# Mutating a nanobody against a Rothia nasimurium protein

The target is the type I restriction-modification system subunit M N-terminal domain-containing protein from Rothia nasimurium.

Target sequence: MSSLNYSQFIWNVADVLRGTYKQHQYGQIILPFTVLARLDAVLEPTKQAVLEATEGYVLDTIPPAMLSARAGHDYSFYNLSQHNLKTVANDPDTLEQNLRSYINQFSENVRDIFEKYKFEDTIADLAAQNLLYQVIQHFSRVNLHPNKVSNEQMGNIFEELIRKPDTTSNKTANMHFYTPRQNTYRKLLTFQRTSSCQP

Starting nanobody, numbered sequentially along the chain: QVQLQESGGGLVQPGGSLRLSCAASGSISNIRAIGWYRQVPGKERELVATIRKSGNPIFADSARGRFTISRGNAKNTVYLQMNNLKPEDTAVYYCWSYYYDGVPHDTWGQGTQVTVSS

Every structure and binding outcome described here is computed rather than measured.

## Round 1: Y100G+P104R

In the binder's CDR3, Y100 rests against target L51 and Q82 and hydrogen-bonds to the Q82 backbone, while P104 contacts target L59 and L80. Following Y100G+P104R, the binder is predicted to bind far more weakly than the starting design, which remains the current lead.

G100 makes no lasting contact. R104 hydrogen-bonds to target T54 and Y57, but binder Y98 loses its hold on T54 and L59. The new bonds probably cannot repay the lost packing.

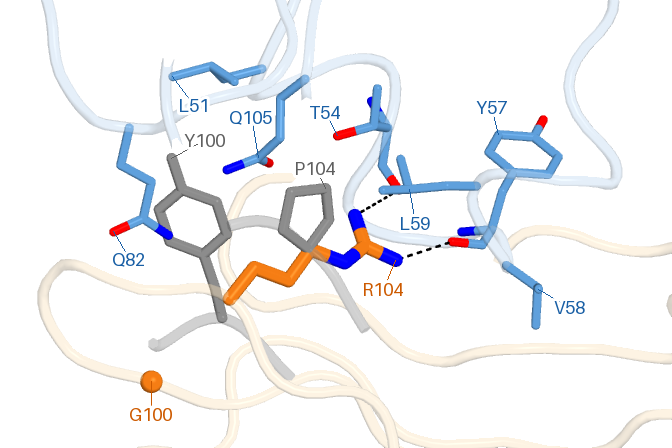
Y100G+P104R near target L51, T54, Y57, L59 and Q82, with old side chains gray, new ones orange and target residues blue. The close-ups each come from a single predicted structure, whose polar contacts are dashed; a bond that most other predictions lack is treated as absent in the text.

## Round 2: I58V+W96F

Binder I58, in CDR2, lies against the target's loop residues G56 and Y57, and W96, in CDR3, covers both plus V58. My read of the prediction for I58V+W96F is probably a large loss in affinity.

The variant has no reliable modelled placement. Both side chains stay hydrophobic but shrink, which may leave the loop poorly supported.

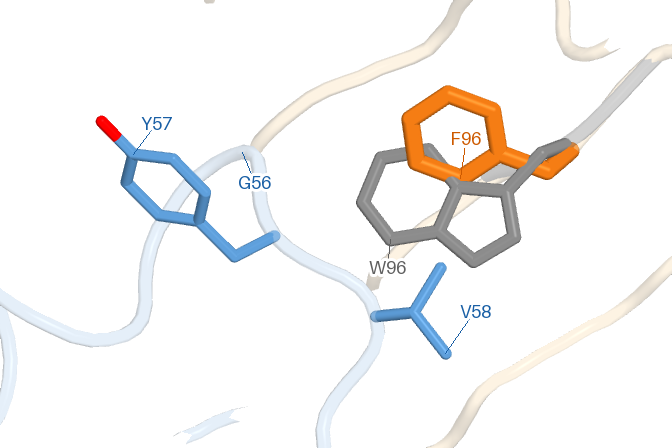
W96F beside target G56, Y57 and V58, overlaid on the earlier design's pose.

## Round 3: R32K+R52G

Binder R32, in CDR1, forms a salt bridge with target E55, and R52, in CDR2, touches target G56. The binder bearing R32K+R52G is expected to stick far worse than the current lead.

Its position on the target is uncertain. Lysine keeps the charge with less reach, and glycine removes a side chain altogether, so either could be responsible.

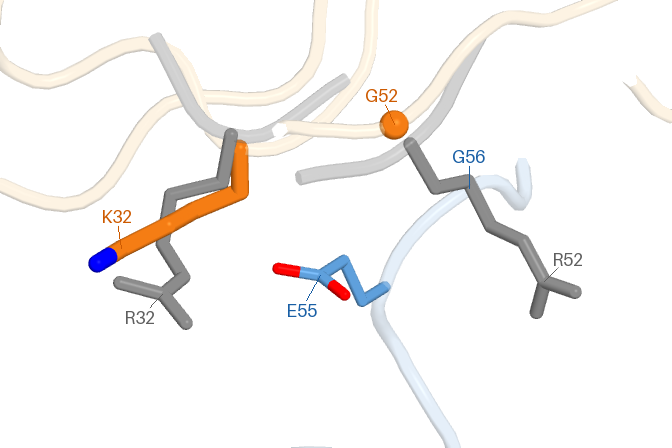
R32K+R52G beside target E55 and G56, overlaid on the earlier design's pose.

## Round 4: Y98L+D106R

In CDR3, Y98 hydrogen-bonds to target T54 and also contacts E55 and L59, while binder D106 hydrogen-bonds to the L59 backbone. The predicted affinity conferred by Y98L+D106R trails that of the current lead by a wide margin.

No dependable arrangement emerges. Aspartate can accept a hydrogen bond from a backbone NH and arginine's side chain cannot, which may be part of the cost.

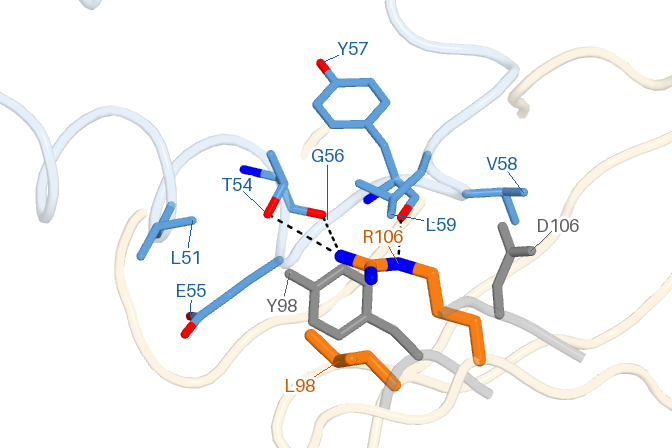
Y98L+D106R with target T54, E55, V58 and L59.

## Round 5: Y98N+D106F

The same binder pair changes again: Y98, which meets target T54, E55 and L59, and D106, which holds the L59 backbone. As far as predicted binding goes, Y98N+D106F is strongly detrimental.

N98 hydrogen-bonds to the target backbone at T54 and E55, but F106 finds no stable partner. Losing the bond to L59 plausibly outweighs the contacts gained here and elsewhere.

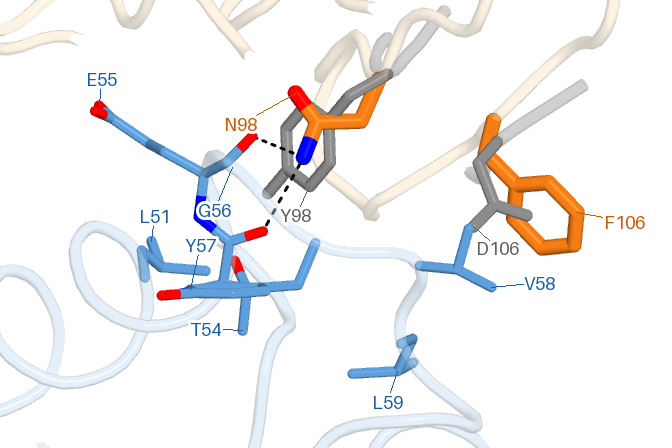
Y98N+D106F with target T54, E55, V58 and L59.

## Round 6: Y98S+V103I

Binder Y98, against target T54, E55 and L59, now changes alongside CDR3's V103, which touches target S81 and Q105. Following Y98S+V103I, the binder is predicted to bind about as strongly as before, and the current lead stays.

I103 keeps valine's partners, while S98 makes no steady contact. Binder R32 trades its salt bridge for hydrogen bonds to target L51 and T54, perhaps compensating. Since Y98 can be spared here, suspicion for the previous two losses shifts toward position 106.

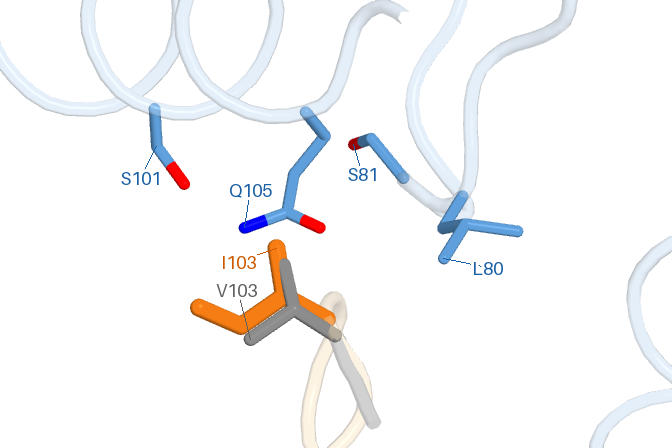
V103I among target L80, S81, S101 and Q105.

## Round 7: Y100H+D101Y

Binder Y100 contacts target L51 and Q82, whereas its CDR3 neighbor D101 has no consistent partner. My read on Y100H+D101Y is probably a large loss in computed affinity.

The binder cannot be placed with confidence. Histidine may fill tyrosine's space poorly, or the bulky Y101 may reshape the loop.

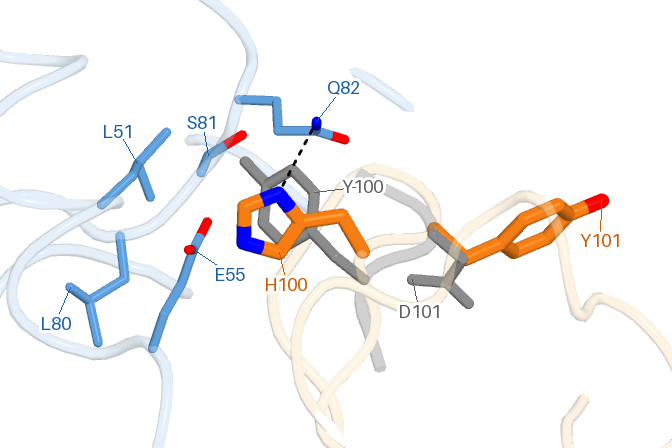
Y100H+D101Y near target L51, E55 and Q82.

## Round 8: Y98F+D106S

Binder Y98 and D106 hydrogen-bond to target T54 and the L59 backbone, respectively. The binder bearing Y98F+D106S is predicted to stick much worse than the current lead.

There is no trustworthy pose to inspect. Phenylalanine lacks tyrosine's hydroxyl, but given round 6, I suspect more strongly that serine at 106 is too short to hold L59.

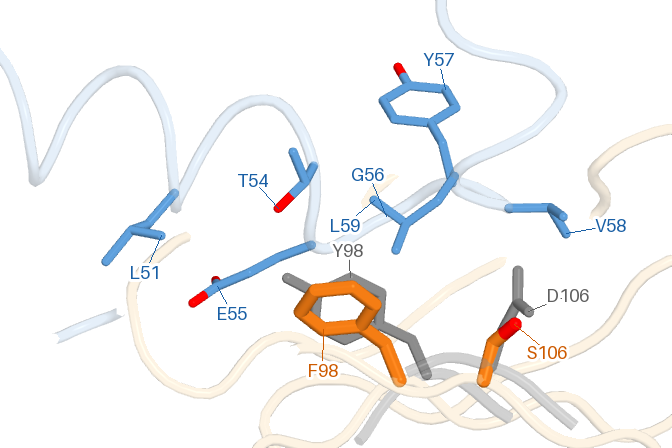
Y98F+D106S with target T54, E55, V58 and L59.

## Round 9: S54N+H105L

Binder S54, in CDR2, hydrogen-bonds to target E55, and H105, in CDR3, only grazes target L59. The modelled affinity conferred by S54N+H105L roughly equals that of the current lead, so neither mutation is kept.

N54 merely brushes E55, and L105 stays peripheral. Binder Y100 loses its bond to target Q82, but binder G102 gains one and P104 reaches target L51. These shifts may cancel out.

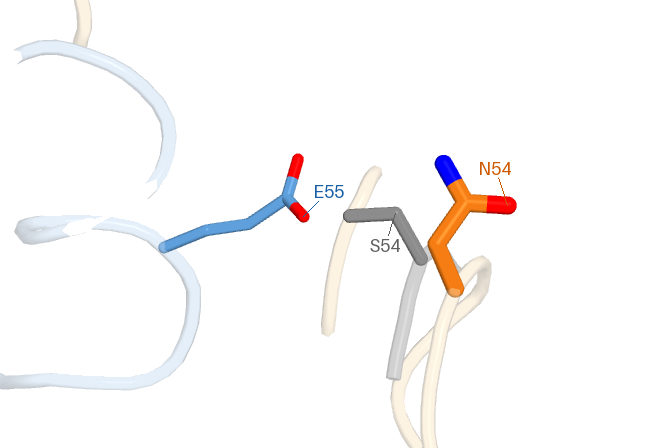
S54N beside target E55.

## Round 10: R32K+A33Q

In CDR1, R32 pairs with target E55, and A33 lightly touches target G56. For binding the target, R32K+A33Q is predicted to be highly detrimental.

The binding geometry is unresolved. Both variants carrying R32K fare badly, hinting that charge alone is insufficient, although glutamine at 33 could also crowd the target loop.

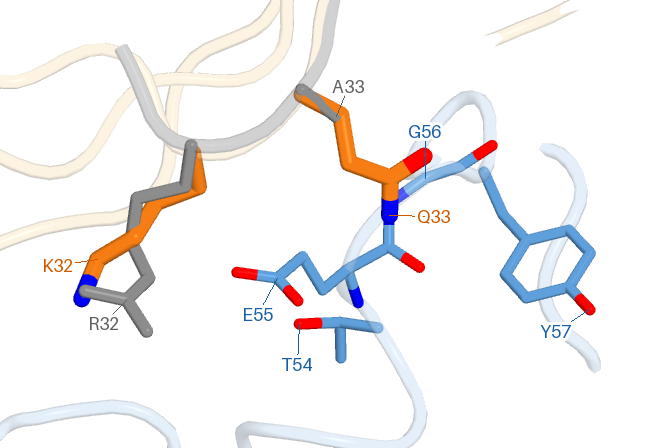
R32K+A33Q near target T54, E55, G56 and Y57, overlaid on the earlier design's pose.

## Round 11: I58V+P104A

Binder I58 leans on target G56 and Y57, and binder P104 on target L59 and L80. Following I58V+P104A, binding is expected to be far weaker.

No convincing placement is found. Trimming two hydrophobic contacts may loosen the fit. I58V also appears in round 2, but never alone, so its share is unknown.

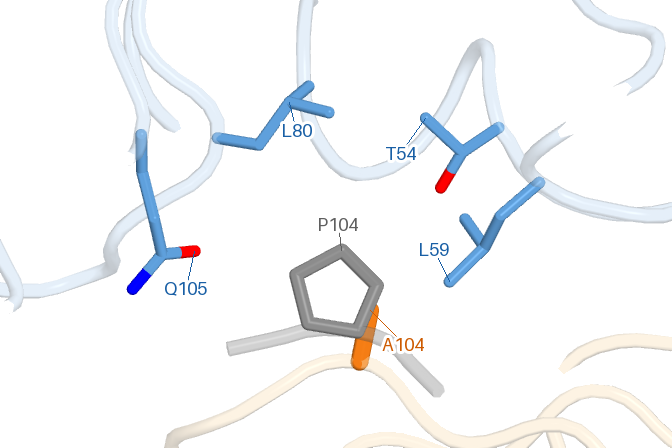
P104A among target T54, L59, L80 and Q105.

## Round 12: Y100R+D106E

Binder Y100 sits against target L51 and Q82, and D106 bonds to the target's L59 backbone. My read of the prediction for Y100R+D106E is probably a gain in affinity, and this variant becomes the current lead.

R100 gives up the Q82 backbone bond but still packs against L51 and Q82, and it adds a salt bridge to target E55. The longer E106 keeps the L59 bond and also reaches target V58. Both seem to preserve a role while extending it, so neither gets sole credit. Binder Y37 and T50 gain bonds to the target backbone too, but those also appear in round 1 and cannot suffice alone.

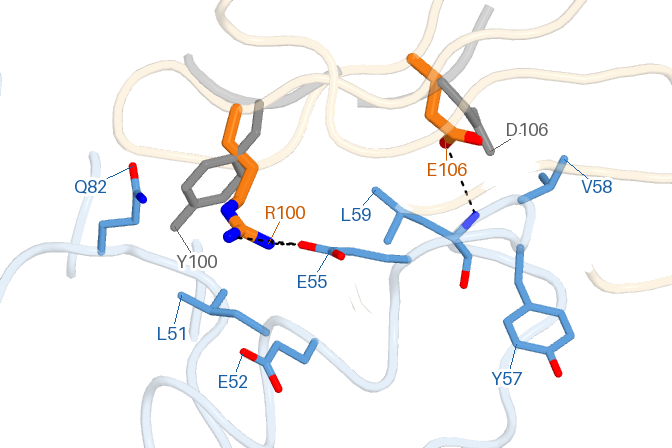
Y100R+D106E with target L51, E55, V58, L59 and Q82.

## Round 13: R100K+E106Q

Binder R100 now bridges to target E55, and E106 contacts target V58 and L59. The binder bearing R100K+E106Q is predicted to stick far worse than the current lead.

Although both mutations look conservative, the pose becomes unreliable. Arginine's broad guanidinium group, glutamate's charge, or both may matter.

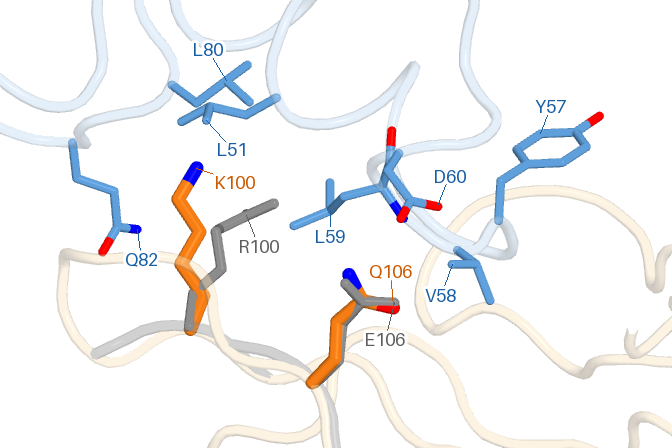
R100K+E106Q near target L51, V58, L59 and Q82, overlaid on the earlier design's pose.

## Round 14: R32Y+R100I

Binder R32 and R100 each form a salt bridge with target E55. The computed affinity conferred by R32Y+R100I falls far below that of the current lead.

The new contacts cannot be read with confidence. Neither replacement is positive, so E55 presumably loses both salt bridges.

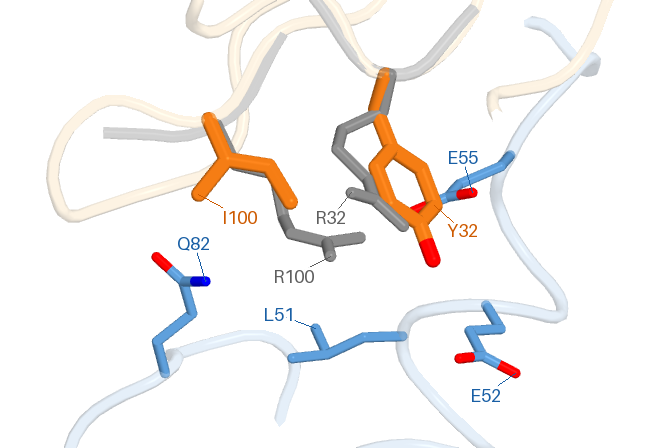
R32Y+R100I near target L51, E52, E55 and Q82, overlaid on the earlier design's pose.

## Round 15: S54H+W96G

In the current lead, S54 hydrogen-bonds to target E52 and E55, and W96 spans target G56 to V58. As far as modelled binding goes, S54H+W96G is severely detrimental.

The binder has no well-defined position. Removing tryptophan's rings probably leaves a cavity, and histidine may be too large for serine's niche.

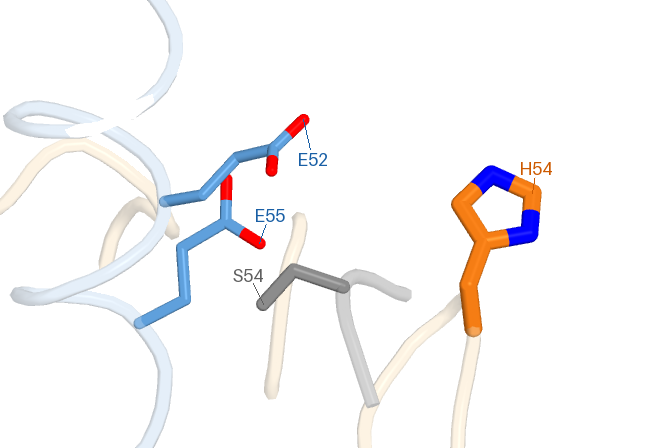
S54H beside target E52 and E55, overlaid on the earlier design's pose.

## Round 16: R52P+V103T

Binder R52 now rests on target E55, and V103 on target S81 and Q105. Following R52P+V103T, the binder is predicted to bind much more weakly.

P52 still touches E55, and T103 meets target S101 and Q105, so the contacts do not explain the drop. Proline might strain CDR2, or threonine's hydroxyl might be costly to bury.

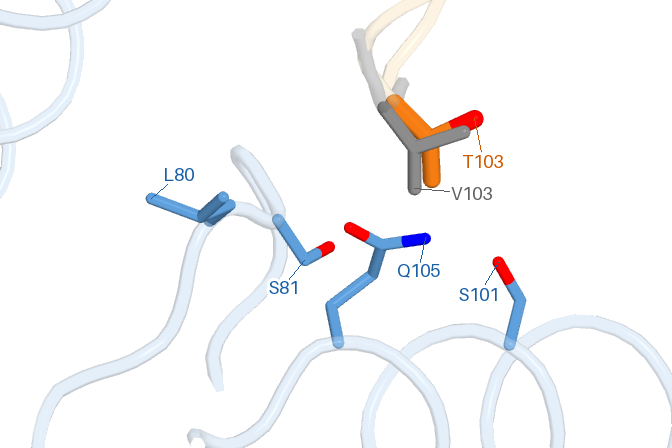
V103T among target L80, S81, S101 and Q105.

## Round 17: R52Y+G102A

Binder R52 contacts target E55, while G102, in CDR3, hydrogen-bonds through its backbone to target Q82. My read on R52Y+G102A is probably a large loss in predicted affinity.

No credible arrangement results. Tyrosine may fit poorly beside E55, or alanine may disfavor a backbone shape that glycine allows.

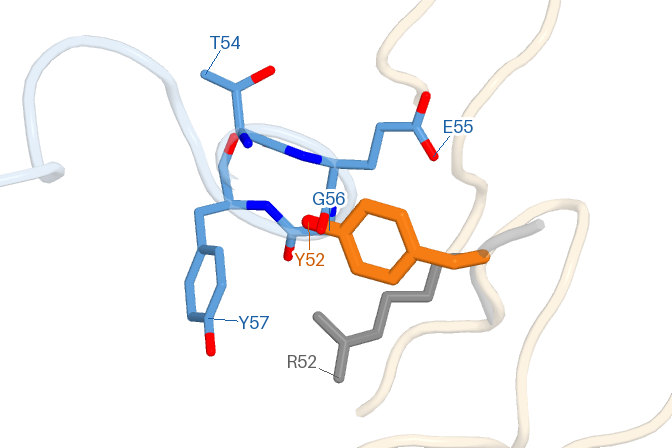
R52Y near target T54, E55, G56 and Y57, overlaid on the earlier design's pose.

## Round 18: D101N+P104I

In the current lead's CDR3, D101 just skims target Q82, and P104 contacts target L80. The binder bearing D101N+P104I is expected to stick better than the current lead, and replaces it.

I104 packs against both target L59 and L80, while N101 remains marginal. Binder Y98 gains a bond to the target's L51 backbone, and V103 lets go of target S81. Fuller hydrophobic packing against the two leucines is a plausible cause, though removing the charge at 101 may contribute.

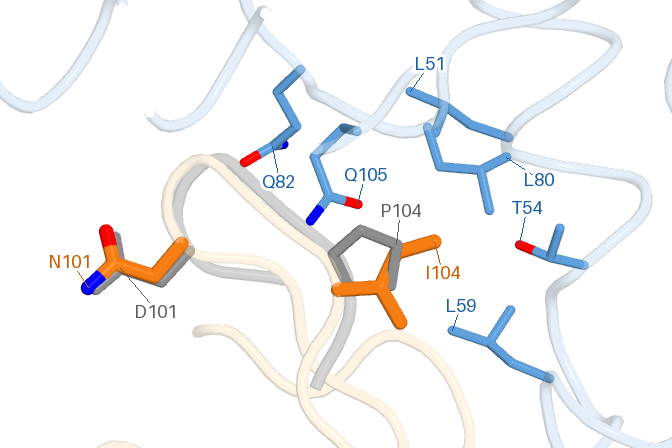
D101N+P104I with target L51, L59, L80 and Q82.

## What this target wants from a binder

The best design carries Y100R+D101N+P104I+D106E, from rounds 12 and 18. It is predicted to bind better than the start, with a confidently modelled interface.

Final sequence: QVQLQESGGGLVQPGGSLRLSCAASGSISNIRAIGWYRQVPGKERELVATIRKSGNPIFADSARGRFTISRGNAKNTVYLQMNNLKPEDTAVYYCWSYYRNGVIHETWGQGTQVTVSS

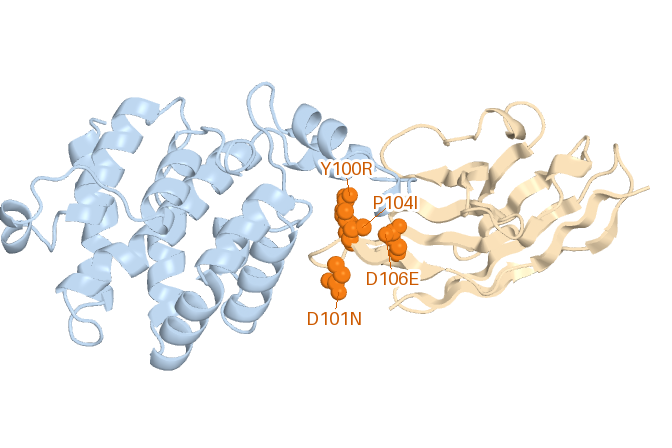
The final complex, with the target pale blue, the binder pale orange and side chains that differ from the start as orange spheres.

The predictions favor a binder that surrounds the target loop from E55 to V58 and the adjoining L59. Target E55 suits arginines at binder positions 32 and 100, supported by R52 and S54. Target G56 to V58 suits bulky aromatic and hydrophobic partners, here binder Y37, I58, W96 and W108, with Y37 and T50 hydrogen-bonding to its backbone. At binder position 106, the favored side chain is acidic and able to reach the target's L59 backbone, as glutamate does.

Nearby, the predictions favor a hydrophobic residue such as isoleucine at binder 104 against target L59 and L80, valine or isoleucine at 103 against target Q105, and a retained glycine at 102 bonding to target Q82. Binder positions 54, 98, 101 and 105 each tolerate at least one replacement.

The predictions argue against shrinking the hydrophobic side chains at 58, 96 and 104, removing the acid at 106, or replacing the interface arginines, even with lysine. Because every mutation comes with a partner, these preferences for individual positions remain inferences.